# Fitting an antibody around an arginine on a BolA/IbaG protein

An arginine on a helix sat in the middle of this binding site, with leucines from both antibody chains gathered around it. It belonged to our target, a BolA/IbaG family iron-sulfur metabolism protein from Sphingomonadales.

The target sequence: MTVAQEMETLLKGAFAPSKLEIINDSAKHSGHSGDDGSGESHFTIVIESEHFSGVSRLNRQRKINGALGDIPGQRVHALAIKASAPDE

The starting antibody Fv: VH: QVQLVQSGAEVKKPGASVKVSCKASGYTFTDSYINWVRQAPGQGLEWMGWIDAEDGGTDYAQKVQGRVTMTADTSTSTAYMDLRSLRSDDTAVYYCARLSPGYGILAMDVWGQGTTVTVSS VL: DIVMTQTPLSLSVTPGQPASISCKSSQSLLLFPGITLLYWYLQKPGQPPQLLIYELSKRASGVPDRFSGSGSGTDFTLKISRVEAEDVGIYYCMQAVNNTYTFGQGTKVEIK

The predicted pose of the binder on its target:
Amino acid sequence: MTVAQEMETLLKGAFAPSKLEIINDSAKHSGHSGDDGSGESHFTIVIESEHFSGVSRLNRQRKINGALGDIPGQRVHALAIKASAPDE
Amino acid sequence: QVQLVQSGAEVKKPGASVKVSCKASGYTFTDSYINWVRQAPGQGLEWMGWIDAEDGGTDYAQKVQGRVTMTADTSTSTAYMDLRSLRSDDTAVYYCARLSPGYGILAMDVWGQGTTVTVSS
Amino acid sequence: DIVMTQTPLSLSVTPGQPASISCKSSQSLLLFPGITLLYWYLQKPGQPPQLLIYELSKRASGVPDRFSGSGSGTDFTLKISRVEAEDVGIYYCMQAVNNTYTFGQGTKVEIK
């Protein structure tokens, strides 16, 4: 199971998103300070869920970090999050 | 090394304005929010608001709403807090504090040294 | 607004003895399972505040393990297992849920 597949499972379970896209950006960062050569070091998450309605951008990031457990900062070096609610 | 350095002490009269600067270094300025927290003499901490350094979005505490403007200059990595229509009860030490960027902590982990603003007639 | 109430407002502690500070919130601070947005700060004399504990019980970098945070939804505790002279200052709890941040009134800790 790839890191992207693991993140997809966790985010679907936690937020039942209406939109979810996990983009592996690791190749764009090959040779940079954050690159560990795994091909799984840099990701962008685009996620839309009703669970984010009325929730600040910062607290959406906190919720996503909670769902992903130890993946952010330990198994994935950089994680860009684009979180939205359906009514936006 | 992450560091926030604030502008120097200010003495103002009631009705004037003050603009405090907070220069960030040692991290990517646009990855975080800058909070402003003040402390009147002998009193506790009072949050005033924050600015998102990426897009300039702000949220202000109700007590200062309408009198405060927070801005950020990404070219100099500097946040500003402009407080208008000063009153004697605005006398305080004003702190900036970054909200740590990244995925785990997301807390006010680095604070500026504070700027004393004295409002007296 | 979420009101944060600290007790006691002042403590005088013999060096080496434990200290305990209570913080109560007017609403739950639970954001997500495993994430409670309760923070502890220490302001030593003449210094800006410094982060001690984030998200209920997590120690910030460089904070000694004699500091521990615990609690649930609305009732929280900071414990210092053995108070040292460098622990003197004012301790603040703070909430970060959904709105603006609010601090407790502070608890002054002194060595007797």

Antibody residues carry the label HC for heavy chain or LC for light chain, and unlabelled residues are the target's. Numbering is sequential along each chain. Every structure and outcome here was computed, with no binding measured in the laboratory.

That arginine was R62, and its neighbors were HC L106, LC L31 and LC L37. Nearby, HC D52 and HC D55 formed salt bridges with R57, HC L99 rested on L58, and LC F32 covered F15, K63 and A67.

## 1. LC A96Y + LC Y101W

We begin in CDR-L3, where LC A96 grazed N59 and R62, and LC Y101 grazed L58 and R62. Enlarging both had a negative predicted effect relative to the start.

The new tyrosine lay against L58, as did HC W50, and LC Y39 hydrogen-bonded to R62, while the tryptophan stayed marginal. These added contacts did not explain the decline, though crowding may have contributed.

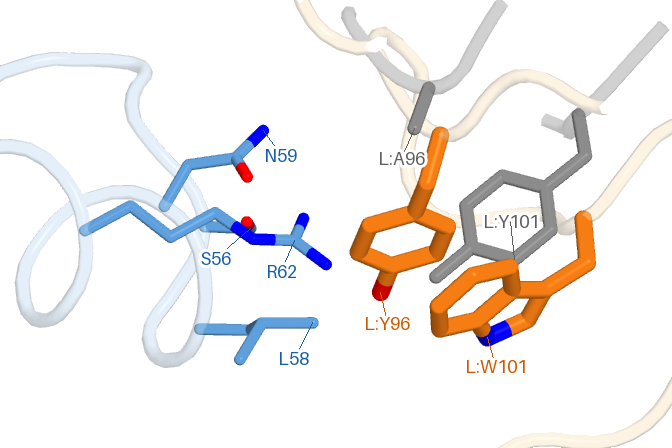
LC A96Y + LC Y101W beside S56, L58, N59 and R62, with old side chains gray, new ones orange and target residues blue. The close-ups each come from a single predicted structure, whose polar contacts are dashed; a bond that most other predictions lack is treated as absent in the text.

## 2. HC Y103K

In CDR-H3, HC Y103 leaned on the strand residues A78 and L79. With lysine there, the predicted effect was neutral, and the start remained the best design so far.

The lysine touched G73 instead, suggesting that an aromatic ring on the strand was dispensable.

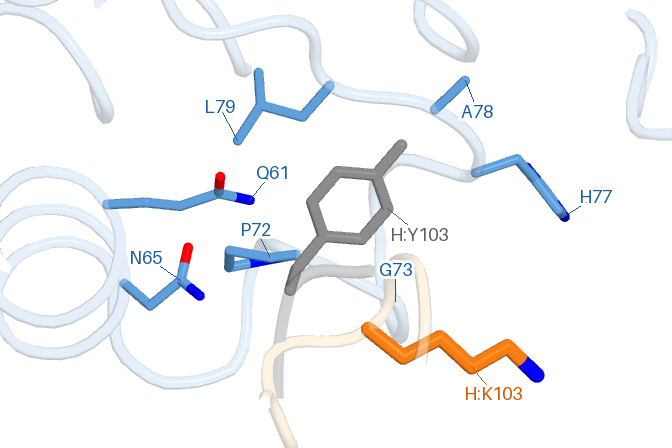
HC Y103K near G73, A78 and L79.

## 3. HC Y103F + HC L106T

Here the same tyrosine lost its hydroxyl, while threonine replaced HC L106, a CDR-H3 residue touching L58, Q61 and R62. The pair came out neutral in the prediction.

Phenylalanine spread across P72, G73, H77, A78 and L79. Threonine gave up the leucine's packing, but kept its backbone hydrogen bond to R62 and added further hydrogen bonding there. Gains and losses may have balanced.

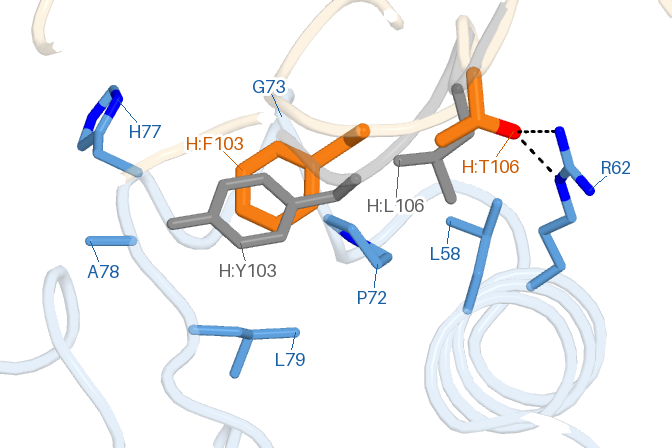
HC Y103F + HC L106T with L58, R62, P72, H77 and L79.

## 4. HC Y33F + LC L37K

HC Y33 in CDR-H1 brushed R57 and L58, and LC L37 in CDR-L1 supported R62. The predicted effect of mutating them was strongly negative.

No reliable binding arrangement emerged. A lysine beside R62 could plausibly repel it, but the missing tyrosine hydroxyl could also have mattered.

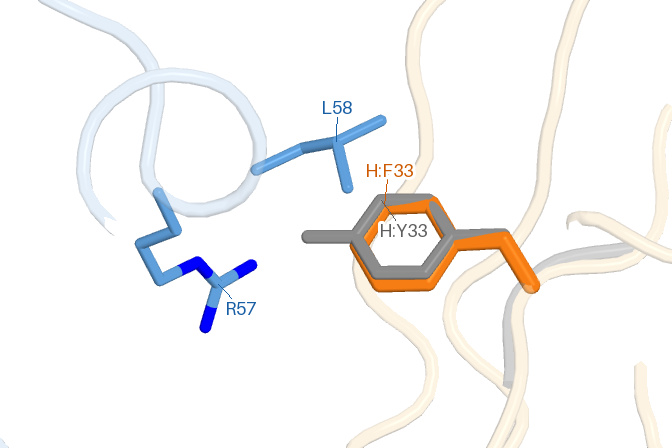
HC Y33F near R57 and L58, with the mutant laid onto the earlier design's pose.

## 5. HC L106R

This time HC L106, the leucine against L58, Q61 and R62, changed alone. Arginine produced a negative predicted effect.

The backbone bond to R62 survived and LC L31 gained one to K63, but the leucine's packing vanished. Since the threonine mutant had tolerated that loss, the likelier problem was a long, positive side chain beside R62.

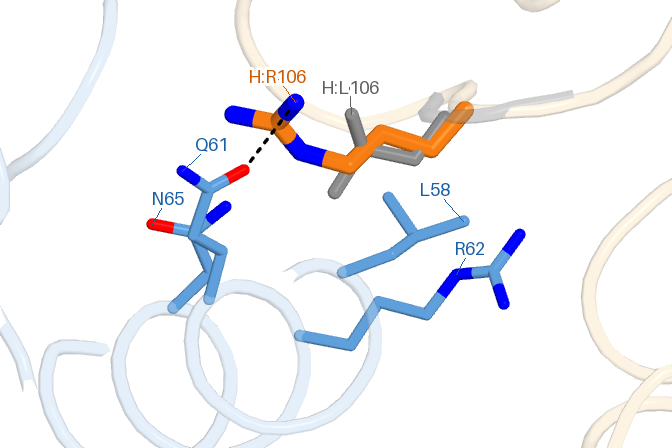
HC L106R among L58, Q61, R62 and N65.

## 6. HC Y103F + LC Y39F

Two tyrosines lost their hydroxyls: HC Y103 on A78 and L79, and LC Y39, at the fringe of R62 in CDR-L1. The predicted effect was neutral.

HC F103 again reached P72, G73 and H77 as well as the strand. LC F39 remained peripheral, and LC A96 gained a backbone hydrogen bond to N59. Neither hydroxyl appeared essential.

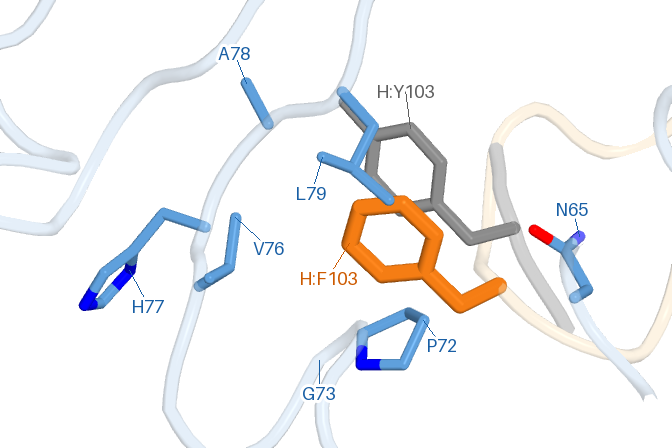
HC Y103F alongside P72, G73, H77, A78 and L79.

## 7. HC D52Y + HC P101L

HC D52 in CDR-H2 had a salt bridge to R57, whereas HC P101 in CDR-H3 had no lasting target contact. Replacing both had a positive predicted effect, and this mutant became the best design so far.

Tyrosine packed against R57, and leucine met Q61 through both packing and a backbone hydrogen bond. HC Y33 also settled onto L58. This broader coverage probably outweighed losing the HC L106 bond to R62 and the LC F32 contact with A67, though neither mutation was tested alone.

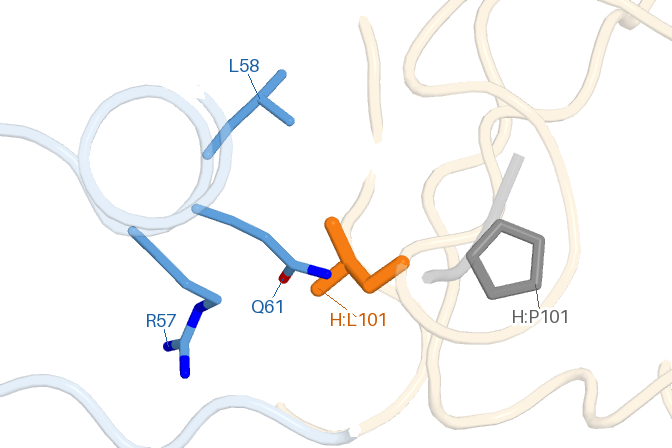
HC P101L near R57, L58 and Q61, with the old binder laid onto the new pose.

## 8. LC T100V

On that new background, valine replaced LC T100, a CDR-L3 residue with no persistent target contact. Its predicted effect was neutral, so threonine stayed.

Valine did not engage the target either, which likely explained the indifference, although LC F32 regained A67.

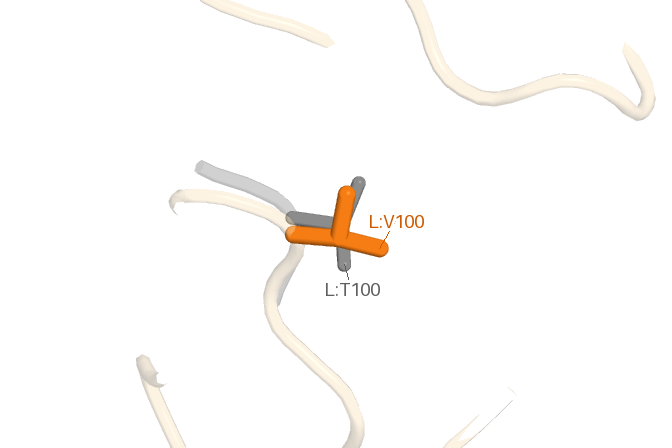
LC T100V, with no target residue close enough to draw.

## 9. HC Y103L + LC A96V

By now HC Y103 only skimmed H77, and LC A96 only skimmed R62. Leucine and valine together gave a neutral predicted effect.

Leucine covered P72, H77, A78 and L79, while valine made little contact. Elsewhere, HC L106 recovered its R62 bond and LC F32 gained G66 and A67, but HC L101 stopped packing against Q61. It may have been an even trade.

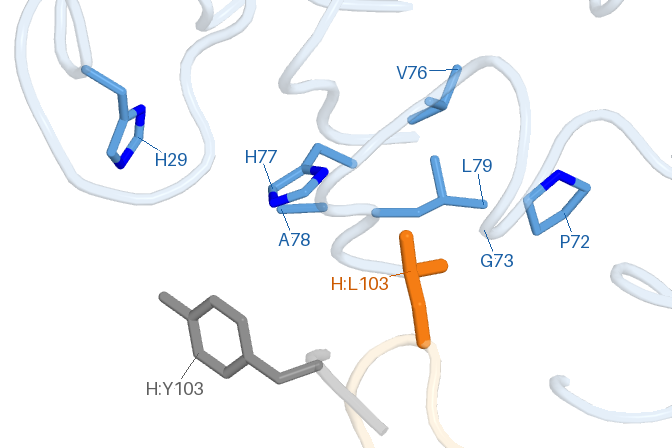
HC Y103L beside P72, H77, A78 and L79.

## 10. HC L101K + LC Y39T

HC L101 held Q61 through packing and a backbone bond, and LC Y39 lightly touched R62. For this pair, the predicted effect was strongly negative.

Neither replacement kept a steady contact, and HC L106 also let go of Q61. Uncovering Q61 was a plausible cause, as was removing the light-chain ring near R62.

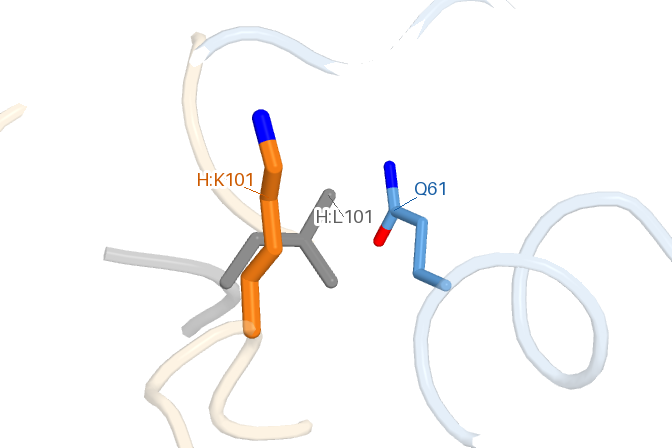
HC L101K and Q61, with the old binder laid onto the new pose.

## 11. HC D55F + LC A96R

HC D55 in CDR-H2 supplied the remaining salt bridge to R57, while LC A96 sat at the edge of R62. A large negative predicted effect followed their replacement.

The antibody could not be placed with confidence. Removing an acid near one arginine and adding a positive charge near another probably made a poor electrostatic match.

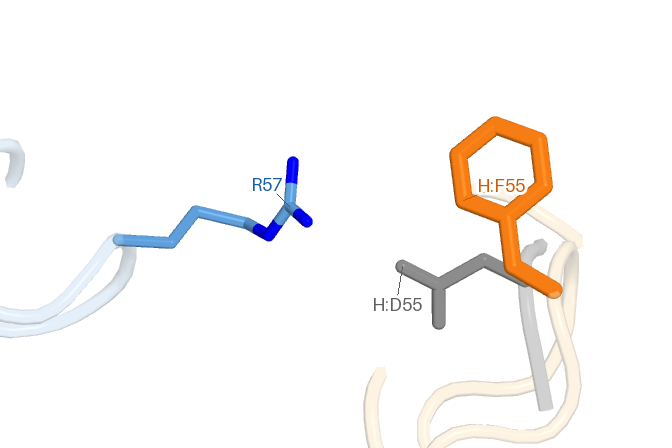
HC D55F beside R57, with the mutant laid onto the earlier design's pose.

## 12. HC Y52D + LC I35V

This mutant returned HC Y52, which lay against R57, to aspartate, and shortened LC I35, which rested on G66 from CDR-L1. The predicted effect was negative.

HC D52 and HC E54 both formed salt bridges with R57, but HC D55 lost its own. Valine only brushed R62 and G66. R57 may have preferred a ring plus an acid to acids alone, though this pair could not separate the two mutations.

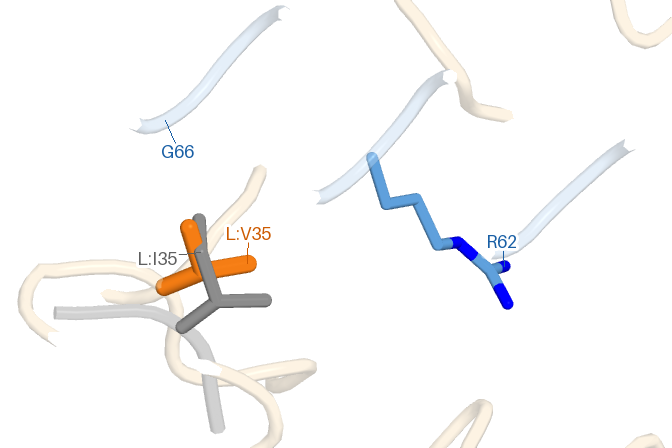
LC I35V near R62 and G66.

## 13. LC E55W + LC N99D

LC E55 in CDR-L2 scarcely reached R62, and LC N99 in CDR-L3 hydrogen-bonded to the loop residue S56. Here the predicted effect was positive, and both mutations were carried forward.

Tryptophan lay against R62, while aspartate kept the S56 bond, touched L58 and formed a salt bridge with R62. HC L106 regained its backbone bond to R62 as HC L101 lost its bond to Q61. Arginine's flat, charged tip suits both aromatic rings and carboxylates, so the pair may have served it in complementary ways.

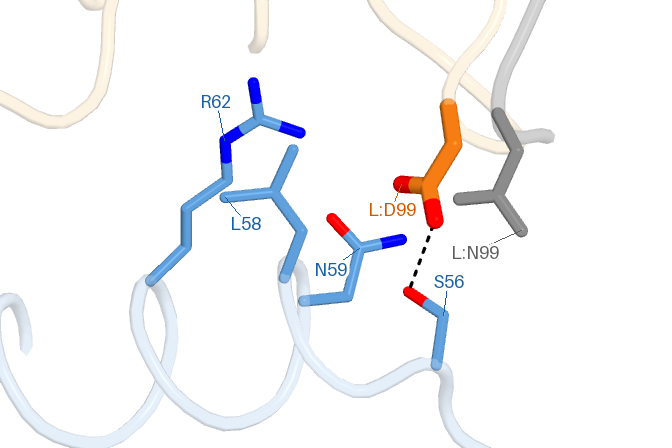
LC N99D with S56, L58, N59 and R62.

## 14. HC Y52F + LC I35G

Next, HC Y52 on R57 lost its hydroxyl, and LC I35 on G66 lost its whole side chain. The predicted effect proved neutral, and neither was kept.

Phenylalanine still covered R57, suggesting that the ring was the useful part. Glycine made no stable contact, and LC F32 traded F15 and A67 for R62, a rearrangement that seemed tolerable.

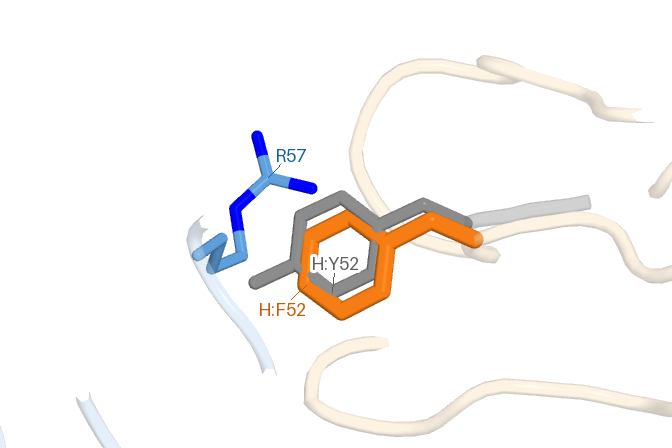
HC Y52F next to R57.

## 15. HC Y33D + LC A96W

HC Y33 now lay on L58, while LC A96 still grazed R62. Aspartate and tryptophan made the predicted effect strongly negative.

The new contacts looked attractive: aspartate paired with R57, and tryptophan touched L58 and made a backbone bond to R62. But HC D55 lost its salt bridge, HC L99 lost L58, and HC L106 lost its R62 bond. The newcomers apparently displaced established partners of the same target residues.

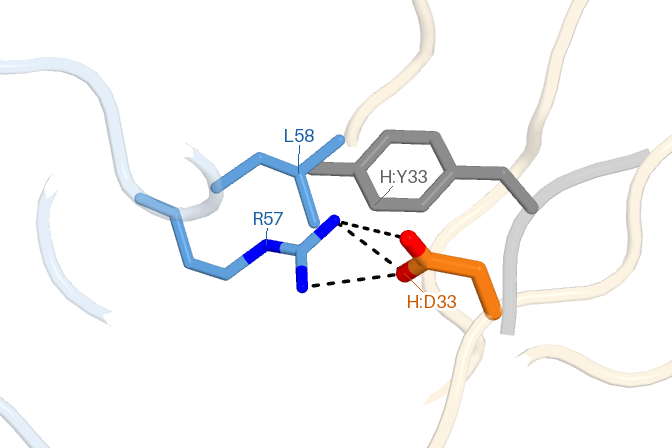
HC Y33D beside R57 and L58.

## 16. LC I35V

Valine again replaced LC I35, the isoleucine on G66, this time alone. The predicted effect was positive, making this the best design so far.

Valine only grazed R62 and G66, and the HC L106 backbone bond disappeared, so the contacts did not explain the gain. The result pointed toward HC Y52D as the trouble in mutant 12, although the backgrounds differed.

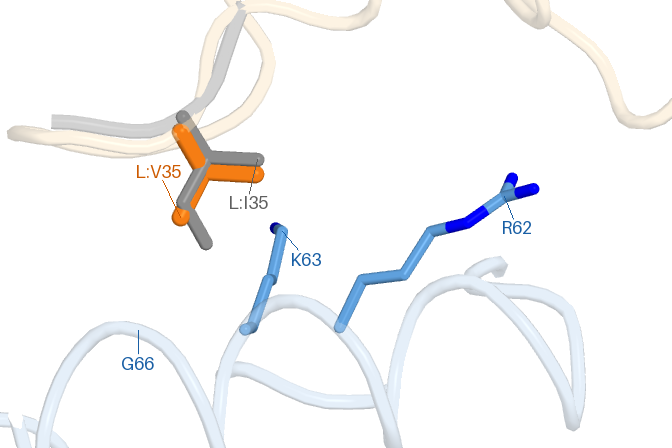
LC I35V with R62, K63 and G66.

## 17. HC Y33L + LC F32R

Two aromatics were replaced: HC Y33 on L58, and LC F32 of CDR-L1, spanning F15, K63, G66 and A67. The predicted effect was large and negative.

No dependable pose remained to inspect. Arginine likely suited the largely nonpolar patch beside K63 poorly, though losing the heavy-chain ring may also have hurt.

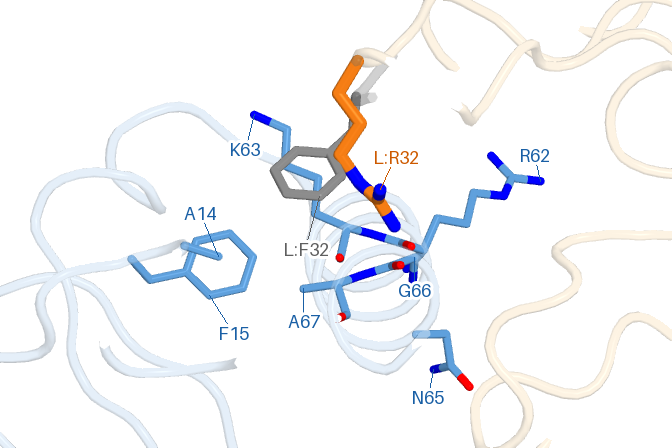
LC F32R near F15, K63, G66 and A67, with the mutant laid onto the earlier design's pose.

## 18. HC Y33E + LC L37I

Glutamate replaced HC Y33 on L58, and isoleucine replaced LC L37 on R62. Together they had a strongly negative predicted effect.

Both contacts became glancing, despite new backbone bonds from HC G102 to Q61 and HC L106 to R62. A charge against nonpolar L58 and altered branching beside R62 were both plausible costs.

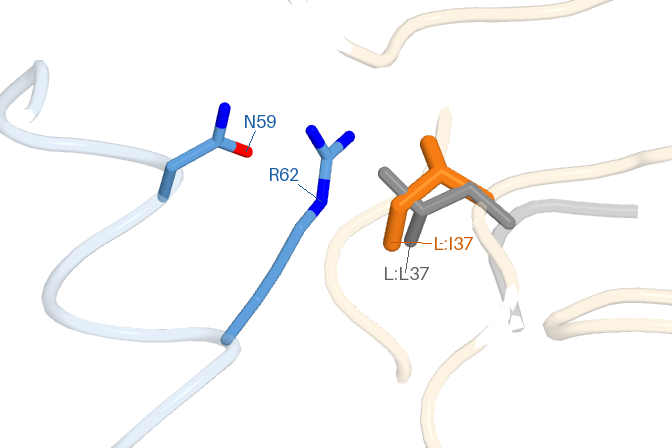
LC L37I near N59 and R62.

## What this target wants from a binder

The overall best was mutant 16, carrying HC D52Y + HC P101L + LC I35V + LC E55W + LC N99D. Their combined predicted effect over the start was strongly positive, and the interface was modelled with confidence.

Its sequence: VH: QVQLVQSGAEVKKPGASVKVSCKASGYTFTDSYINWVRQAPGQGLEWMGWIYAEDGGTDYAQKVQGRVTMTADTSTSTAYMDLRSLRSDDTAVYYCARLSLGYGILAMDVWGQGTTVTVSS VL: DIVMTQTPLSLSVTPGQPASISCKSSQSLLLFPGVTLLYWYLQKPGQPPQLLIYWLSKRASGVPDRFSGSGSGTDFTLKISRVEAEDVGIYYCMQAVNDTYTFGQGTKVEIK

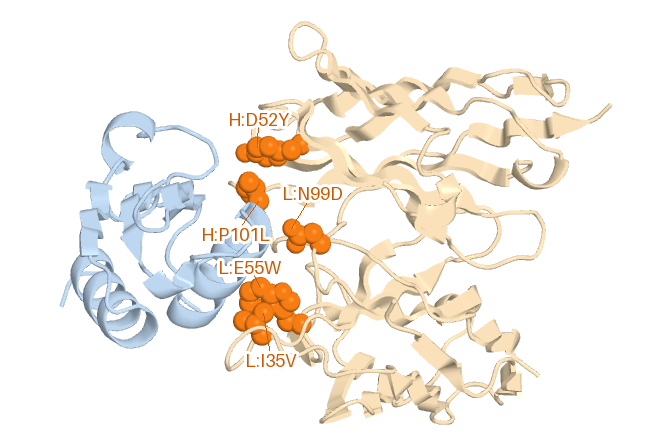
The whole final complex, with the target pale blue, the binder pale orange and side chains that differ from the start as orange spheres.

The predictions favored giving each of the site's arginines an aromatic ring and an acid. R57 had HC Y52 and HC D55. R62 had LC W55 and LC D99, along with packing from HC L106, LC L31 and LC L37 and a backbone bond from LC A96.

Around them, the predictions favored hydrophobic cover: HC Y33 and HC L99 on L58, HC L101 on R57 and Q61, and LC F32 on the F15 patch. Valine was preferred to isoleucine at LC 35. At the strand, HC G102 bonded backbone to backbone with L79, while HC 103 tolerated varied side chains.

They disfavored positive charge at HC 106 and, on the evidence of paired mutations only, at HC 101, LC 32, LC 37 and LC 96. With the same caution, they favored keeping tyrosine at HC 33 and a small residue at LC 96, even where a replacement offered new contacts of its own.